Binder design against formylmethanofuran dehydrogenase subunit E

The target was formylmethanofuran dehydrogenase subunit E from Carboxydocella, possibly a single domain of it.

Target sequence: MCTELTPWERVVQFHGHVCPGIAAGYRVAMRMLQELGRQYPPGDECIIRAGKRFCGLDALQLLLGATYGKGNLQVEAEDRYHFELSLPGQSLRIELELTPRLAVYEEQWQQLFQEKLSPVKNGRKSEIIAEMVELAQQVMDLEDEEFFLKVETRQE

Starting minibinder sequence: SELAEALRRLLMQILFDGLFRKKRGEAIAAIEEYEAENPDDDDDGDDEEDVIKAYIRVFRRRLAR

A model of the two together, with the target as the first chain:
């Protein structure tokens, strides 16, 4: 087993649990790095606009270095899984949009989370957690063509 | 425990980081070791055990596919 945390492990550790939202955010971050042609975060160089507040933003903050604290992660109330990364110094822009099906995975996870918080019998809690993990796995396992409705990279 | 934490990390890597085929044998062995030291007759509701049991359950479901 590798002693260094993988990018996925870092996201889970930072966020505090596994969920469909951070699985989706992880995939967005990895796809953005692929479109940038690099394996290191753009950090202070970038601005990310996100169309929805959700758990996946934690993956963008950690893996791409666009954070609320620096002001280069900007969140709009569009209620869409839409993301735009810009590198103004390179006139580069990446636009992604995710399947709205992600909202169904997030809602199902949230219902299970609420059930886990209530008094449940022994055995049921581990089963609830397993179902919660499987929802995140299903988001990780969606084919790119089903997960990404739009991937567009433009450079001027 | 150290054994439980090591197993949880191994299973998370396998299930999410594309290491299932490479490391499923290691995971099977680690699960057997964990279960030998933590017999499943204990129903004390330990939160750490619930998480480990959940990861083992997910792993076994995927192994059966």
């Amino acid at each position: 087993m590798c002693t260094e945390l993988t990018p996925w492990e870092r996201v889970v550790q930072f966020h505090g649990h596994v969920c469909p939202g951070i699985a989706a955010g992880y995939r967005v971050a990895m796809r953005m790095l692929q479109e940038l042609g690099r394996q290191y975060p753009p950090g202070d160089e970038c601005i990310i606009r996100a169309g929805k507040r959700f758990c996946g933003l934690d993956a963008l903050q950690l893996l791409l270095g666009a954070t609320y604290g620096k002001g280069n992660l900007q969140v709009e109330a569009e209620d869409r899984y839409h993301f735009e990364l810009s590198l103004p110094g390179q006139s580069l822009r990446i636009e992604l949009e995710l399947t709205p099906r992600l909202a169904v995975y997030e809602e199902q996870w949230q219902q299970l989370f609420q059930e886990k918080l209530s008094p449940v019998k022994n055995g049921r809690k581990s089963e609830i957690i397993a179902e919660m993990v499987e929802l995140a796995q299903q988001v990780m396992d969606l084919e790119d063509e089903e997960f990404f409705l739009k991937v567009e990279t433009r450079q001027e | 425990s150290e054994l439980a934490e090591a197993l949880r990390r191994l299973l998370m890597q396998i299930l999410f980081d594309g290491l299932f085929r490479k490391k499923r044998g290691e995971a099977i062995a680690a699960i057997e070791e964990y279960e030998a030291e933590n017999p499943d007759d204990d129903d004390d509701g330990d939160d750490e055990e619930d998480v480990i049991k959940a990861y083992i359950r997910v792993f076994r479901r995927r192994l059966a596919r």

All structures here were computed, and every effect on binding is a prediction drawn from them, not a measurement.

The first step was A54V, in the binder's third helix, where Ala54 rested against the target's Ser126, Ile129 and Ala130. The replacement was predicted to hurt binding. Val54 kept only Ile129, and the binder's Gln13, over in the first helix, lost its hydrogen bond to the target's Glu9. The branched side chain probably needed more room than this spot allowed. The starting sequence remained the working design.

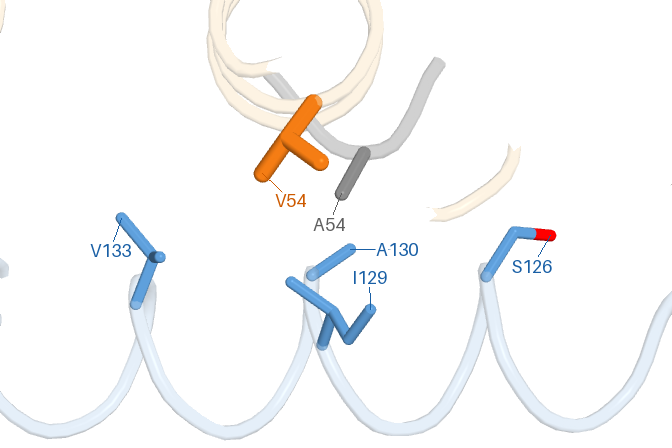
A54V beside the target's Ser126, Ile129, Ala130 and Val133, with the old side chain in gray, the new one in orange and target residues in blue. In every panel, a dashed line is a polar contact in that particular model; a bond that most other predictions lack is treated as absent in the text.

D17E lengthened a residue in the loop after the binder's first helix. Asp17 had hydrogen-bonded to the target's Thr6 and touched Trp8. Relative to the working design, the modeled replacement seemed to favor complex formation. Glu17 kept both interactions and fitted more closely against Thr6, while the binder's Leu15 gained a backbone hydrogen bond to the target's Gln137. The extra methylene probably let this region settle better, enough to outweigh the like charge of the target's Glu9 nearby. D17E entered the working design.

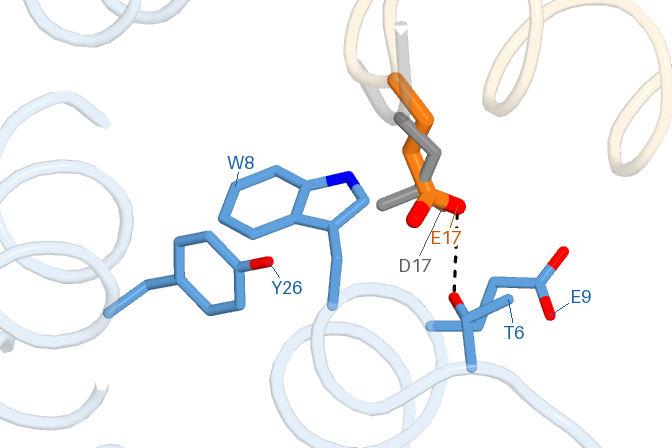
D17E with the target's Thr6, Trp8, Glu9 and Tyr26.

The A54Q variant was built from the updated working design, putting a longer, polar side chain where the binder's alanine met the target's Ser126, Ile129 and Ala130. It was predicted to be much the weaker binder. Gln54 touched only Ile129, and the binder's first helix lost contacts with the target's Glu9 and Val12. New salt bridges elsewhere did not compensate. The added bulk likely shifted the binder on the target, and alanine was kept.

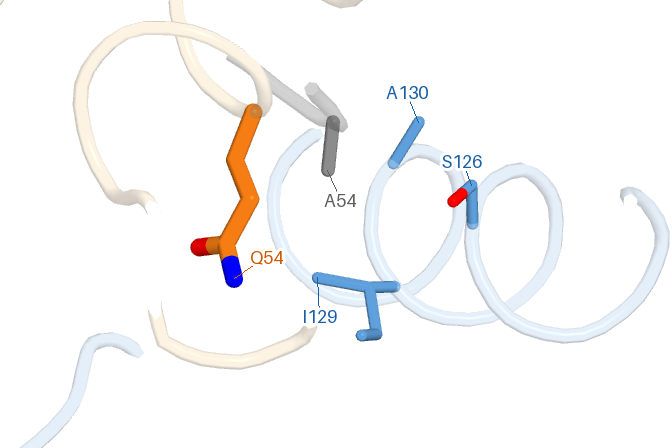
A54Q with the target's Ser126, Ile129 and Ala130.

A54Y placed an aromatic ring at the same site, against the same target residues. For the binder carrying it, the computed association was strongly disfavored relative to the working design. Tyr54 reached Ser126 and Ile129 but not Ala130, and the binder's Met12 came away from the target's Val12. Salt bridges from the binder's Arg62 and Arg65 to the target's Asp141 were no remedy. Branched, polar and aromatic side chains had all fared worse than alanine, which pointed to size as the problem.

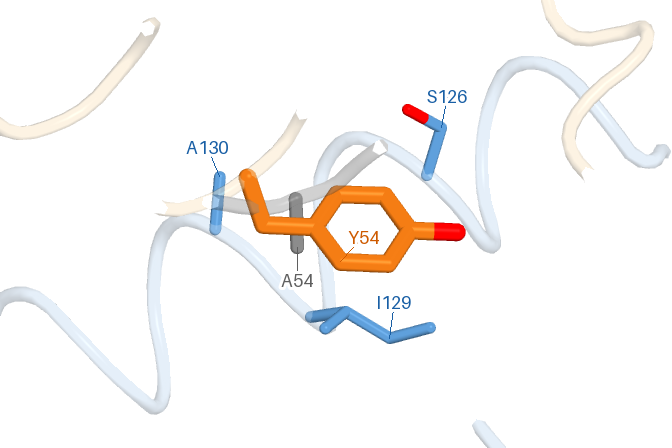
A54Y with the target's Ser126, Ile129 and Ala130.

D42N removed a negative charge from the loop before the binder's third helix, where Asp42 only grazed the target's Asn122. It was a neutral change for predicted binding. Asn42 made no lasting contact with the target, so this position apparently contributed little in either form. The working design kept Asp42.

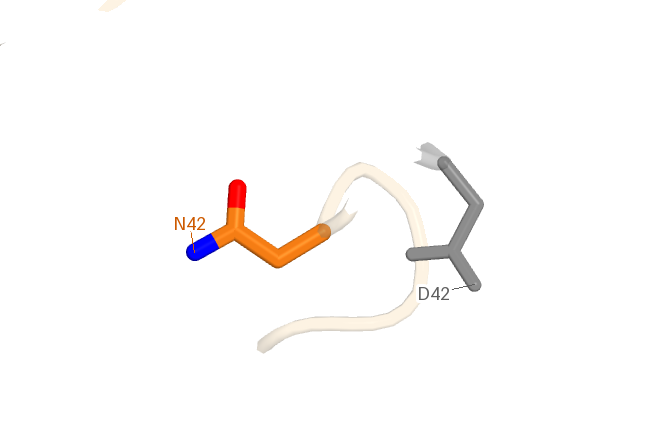
D42N, with the old binder laid onto the new pose and no target residue near enough to draw.

Q13S shortened the first-helix residue of the binder that hydrogen-bonded to the target's Glu9. The predicted consequence was preserved binding. Ser13 no longer engaged the target, while the binder's Arg9 picked up a contact with the target's Met1. The glutamine's hydrogen bond thus looked dispensable, perhaps because water could satisfy the same groups. With nothing gained, Gln13 stayed.

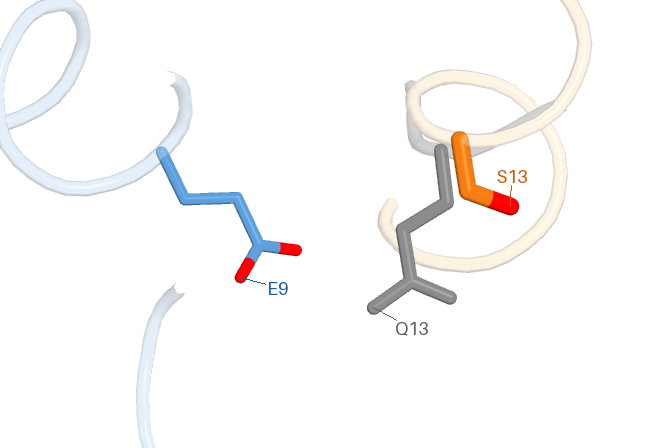
Q13S with the target's Glu9.

R61P came near the end of the binder's third helix, where Arg61 lay against the target's Glu134 and formed a salt bridge with it. When evaluated, the replacement badly hurt predicted binding. The variant could not be placed on the target reliably, so there were no new contacts to interpret. Proline lacks the backbone amide hydrogen that a helix needs, and it may have distorted this part of the binding surface. It was discarded.

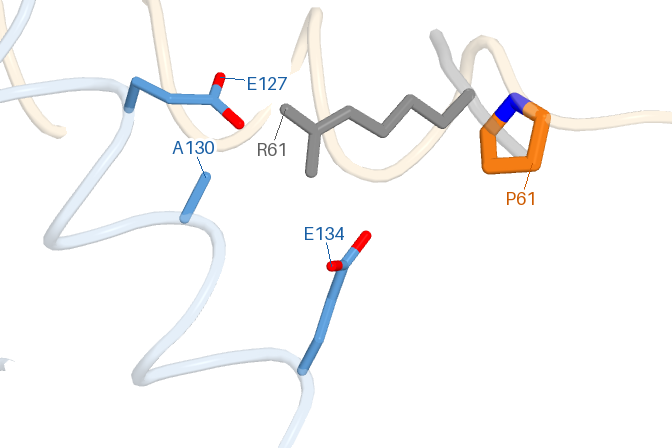
R61P, laid onto the earlier design's pose, with the target's Glu127, Ala130 and Glu134.

L15R put a positive charge in the binder's first helix, where Leu15 had met the target through a backbone hydrogen bond to Gln137. Compared with the working design, it seemed to disfavor formation of the modeled complex. Arg15 formed a salt bridge with the target's Glu134 and leaned on Gln137, but the backbone hydrogen bond disappeared, as did the contact between the binder's Met12 and the target's Trp8. An exposed ion pair was probably poor payment for unsettling the helix, and leucine was retained.

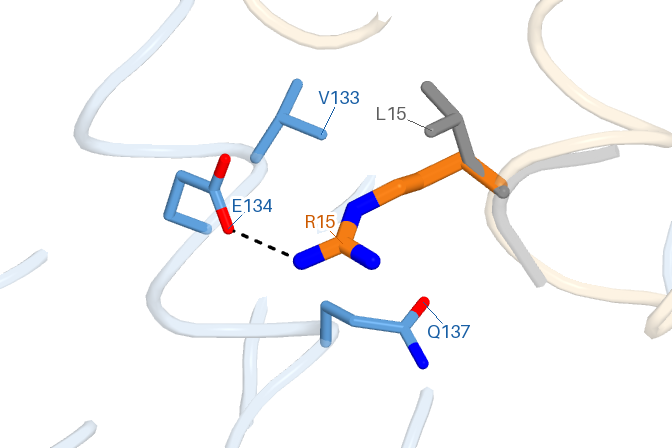
L15R with the target's Val133, Glu134 and Gln137.

The G45P variant altered the loop before the binder's third helix, at a glycine that had no consistent contact with the target. It was predicted to be the stronger binder. Pro45 settled against the target's Asn122, although the binder's Arg57 lost touch with the target's Glu127. Proline restricts the backbone, so it may have steadied a flexible, acidic loop as well as adding contact surface. G45P joined D17E in the working design.

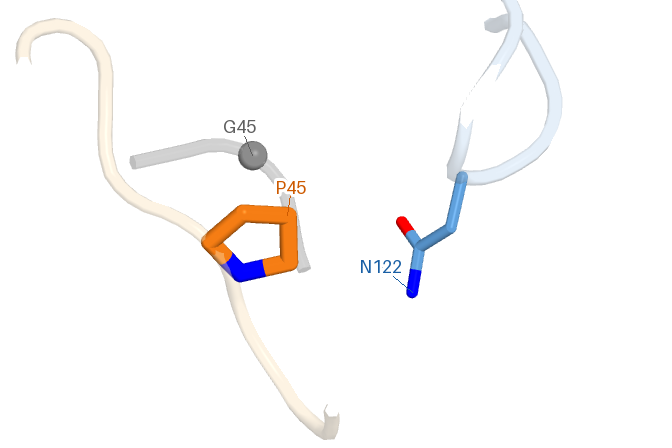
G45P with the target's Asn122, the old binder laid onto the new pose.

D43Y changed the same binder loop, where Asp43 made a backbone hydrogen bond with the target's Asn122. With this replacement, the predicted association was heavily disfavored relative to the working design. No dependable bound arrangement emerged, which left the cause uncertain. A large aromatic residue may have been incompatible with the loop shape that a small aspartate supported. Asp43 stayed.

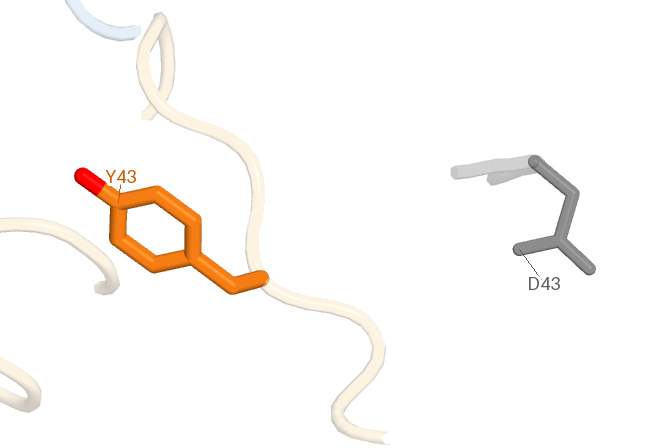
D43Y, laid onto the earlier design's pose, with no target residue near enough to draw.

R61Y exchanged the binder's Arg61, the salt-bridge partner of the target's Glu134, for an aromatic residue. This was a large setback for predicted binding. Tyr61 only brushed Glu134, and the binder's Gln13 fitted less closely against the target's Glu9. Those changes did not by themselves explain so large a drop, though a rigid ring may have been awkward to accommodate beside this acidic part of the target. Arginine was kept.

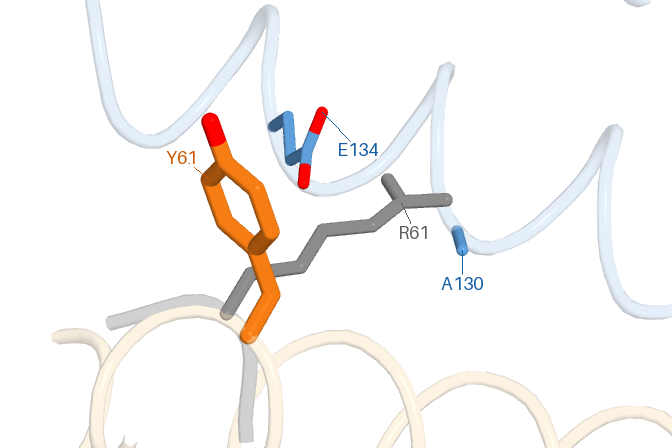
R61Y with the target's Ala130 and Glu134.

E17R reversed the charge of the binder's Glu17, which hydrogen-bonded to the target's Thr6, touched Trp8 and sat close to the acidic Glu9. The computed consequence was greatly weakened binding. Arg17 still lay against Thr6, but it lost the hydrogen bond and the Trp8 contact and formed no salt bridge with Glu9. Accepting a hydrogen bond from Thr6 apparently mattered more than relieving the charge repulsion, so Glu17 remained.

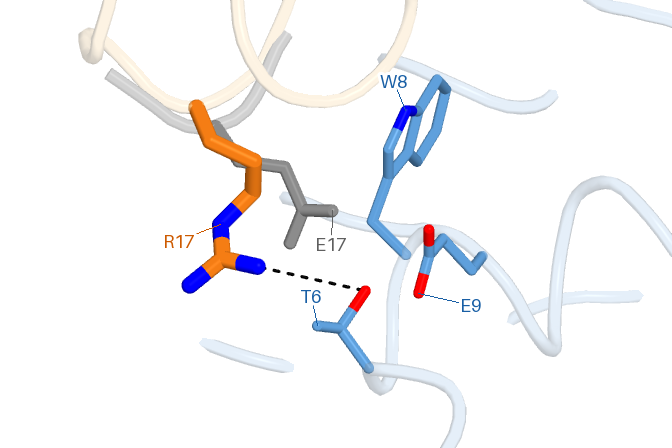
E17R with the target's Thr6, Trp8 and Glu9.

E17K put a slimmer positive side chain in place of the same glutamate, next to the target's Thr6 and Trp8. The replacement was predicted to hurt binding. Lys17 made only a glancing contact with Thr6 and none with Trp8. Neither lysine nor arginine can accept a hydrogen bond through its charged group, which likely explained why both trailed glutamate. The working design was unchanged.

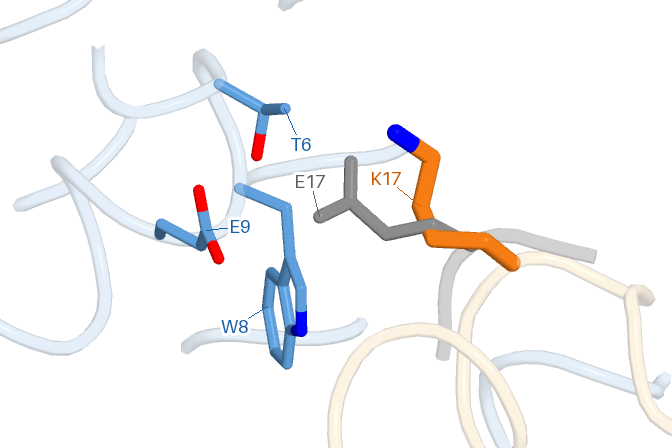
E17K with the target's Thr6, Trp8 and Glu9.

D50E extended an acidic residue in the binder's third helix that had rested against the target's Lys125 and Ser126. Relative to the working design, it seemed to leave predicted complex formation unaffected. Glu50 stayed against Lys125 and hydrogen-bonded to the backbone of Ser126. Trading a close contact for a hydrogen bond was apparently an even exchange, and Asp50 was kept.

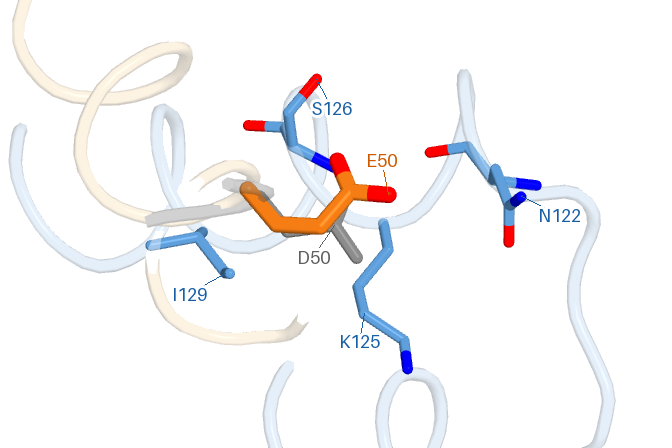
D50E with the target's Asn122, Lys125, Ser126 and Ile129.

The E2A variant removed a charge at the start of the binder's first helix, where Glu2 had no regular partner on the target. It was predicted to be neither stronger nor weaker than the working design. Ala2 was just as uninvolved, as expected of a position outside the interface. The replacement was not carried forward.

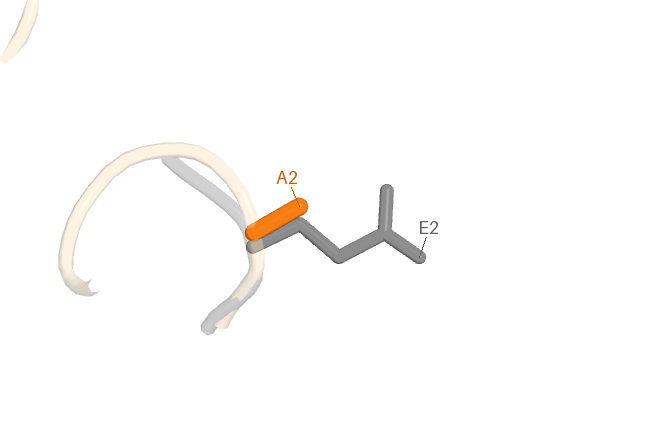
E2A, with no target residue near enough to draw.

F16M changed the first-helix residue of the binder that occupied a largely hydrophobic patch formed by the target's Trp8, Val18, Val133, Ala136, Gln137 and Met140. The modeled association was on par with that of the working design. Met16 covered the same patch except for Val18, although hydrogen bonds from the binder's Leu15 and Arg57 to the target's Gln137 and Ser126 were lost. The patch seemed to accept a large nonpolar side chain whether or not it was aromatic. Phe16 stayed.

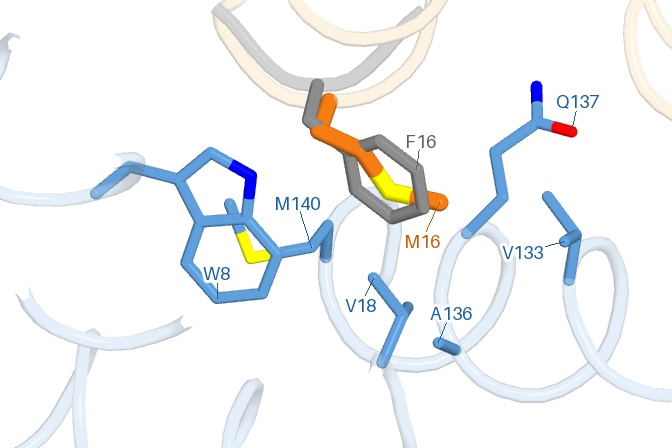
F16M with the target's Trp8, Val18, Val133, Ala136, Gln137 and Met140.

R61S put a small polar residue in place of the binder's Arg61, which paired with the target's Glu134. In the predictions, this was a neutral change for binding. Ser61 scarcely reached Glu134, while the binder's Arg57 gave up its hydrogen bond to the target's Ser126 and formed a salt bridge with Glu127, possibly in compensation. The Glu134 bridge therefore appeared optional, suggesting that proline and tyrosine had suffered more from their own shapes than from its loss. The working design kept Arg61.

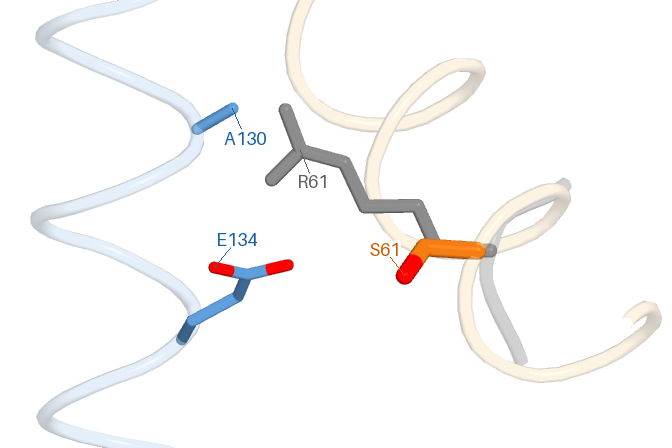
R61S with the target's Ala130 and Glu134.

A54M introduced a flexible nonpolar side chain where the binder's Ala54 met the target's Ser126, Ile129 and Ala130. The predicted consequence was severely weakened binding. Met54 lost all of those partners and reached Val133 instead. The binder's loop gained contacts around the target's Gly123, but its first helix loosened from the target's Glu9 and Val12. Even a pliable side chain seemed too large to fit without displacing the binder, and alanine remained.

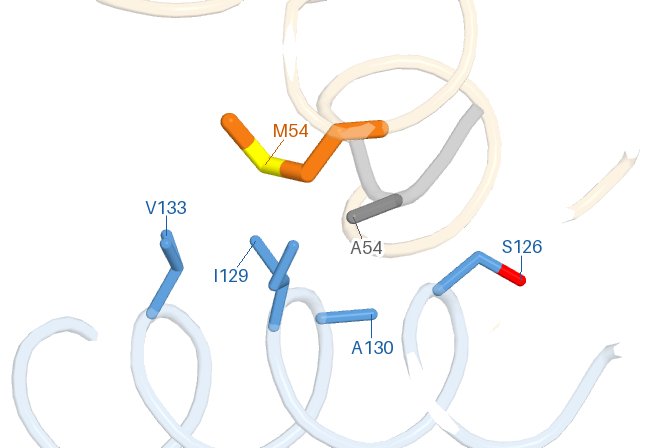
A54M with the target's Ser126, Ile129, Ala130 and Val133.

The best design overall was the starting sequence with D17E and G45P. It was predicted to bind far better than the start, and its interface was modeled with confidence.

Final sequence: SELAEALRRLLMQILFEGLFRKKRGEAIAAIEEYEAENPDDDDDPDDEEDVIKAYIRVFRRRLAR

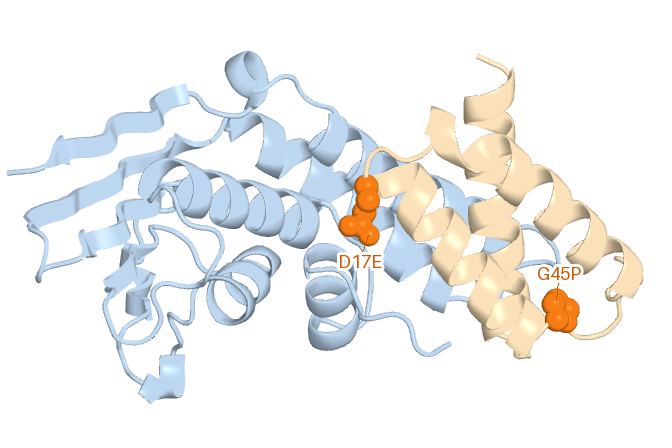
The final complex, with the target in pale blue, the binder in pale orange and the side chains that differ from the start as orange spheres.

The predictions favored a binder that laid its third helix closely along the target from Lys125 to Glu134. That called for a very small residue at binder position 54, where every larger replacement lost ground to alanine. The binder's Tyr55, Arg57 and Val58 also lined this face, though they were never varied. On the first helix, the models accepted phenylalanine or methionine at position 16 to cover the patch around the target's Trp8, Val133 and Met140, supported by the binder's Met12 against the target's Trp8 and Val12 and by its Arg9 paired with the target's Glu9. In the binder's loops, they favored an acidic hydrogen-bond acceptor at 17 for the target's Thr6, preferably glutamate, and proline at 45 beside the target's Asn122, with aspartate retained at 43.

Binder positions 2, 13, 42 and 50 each tolerated the replacement tried, and 61 accepted serine as well as arginine. The predictions argued against bulk at 54, positive charge at 17, arginine at 15, tyrosine at 43, and proline or tyrosine at 61. New salt bridges did not make up for a disturbed fit at these closer contacts in the modeled complexes.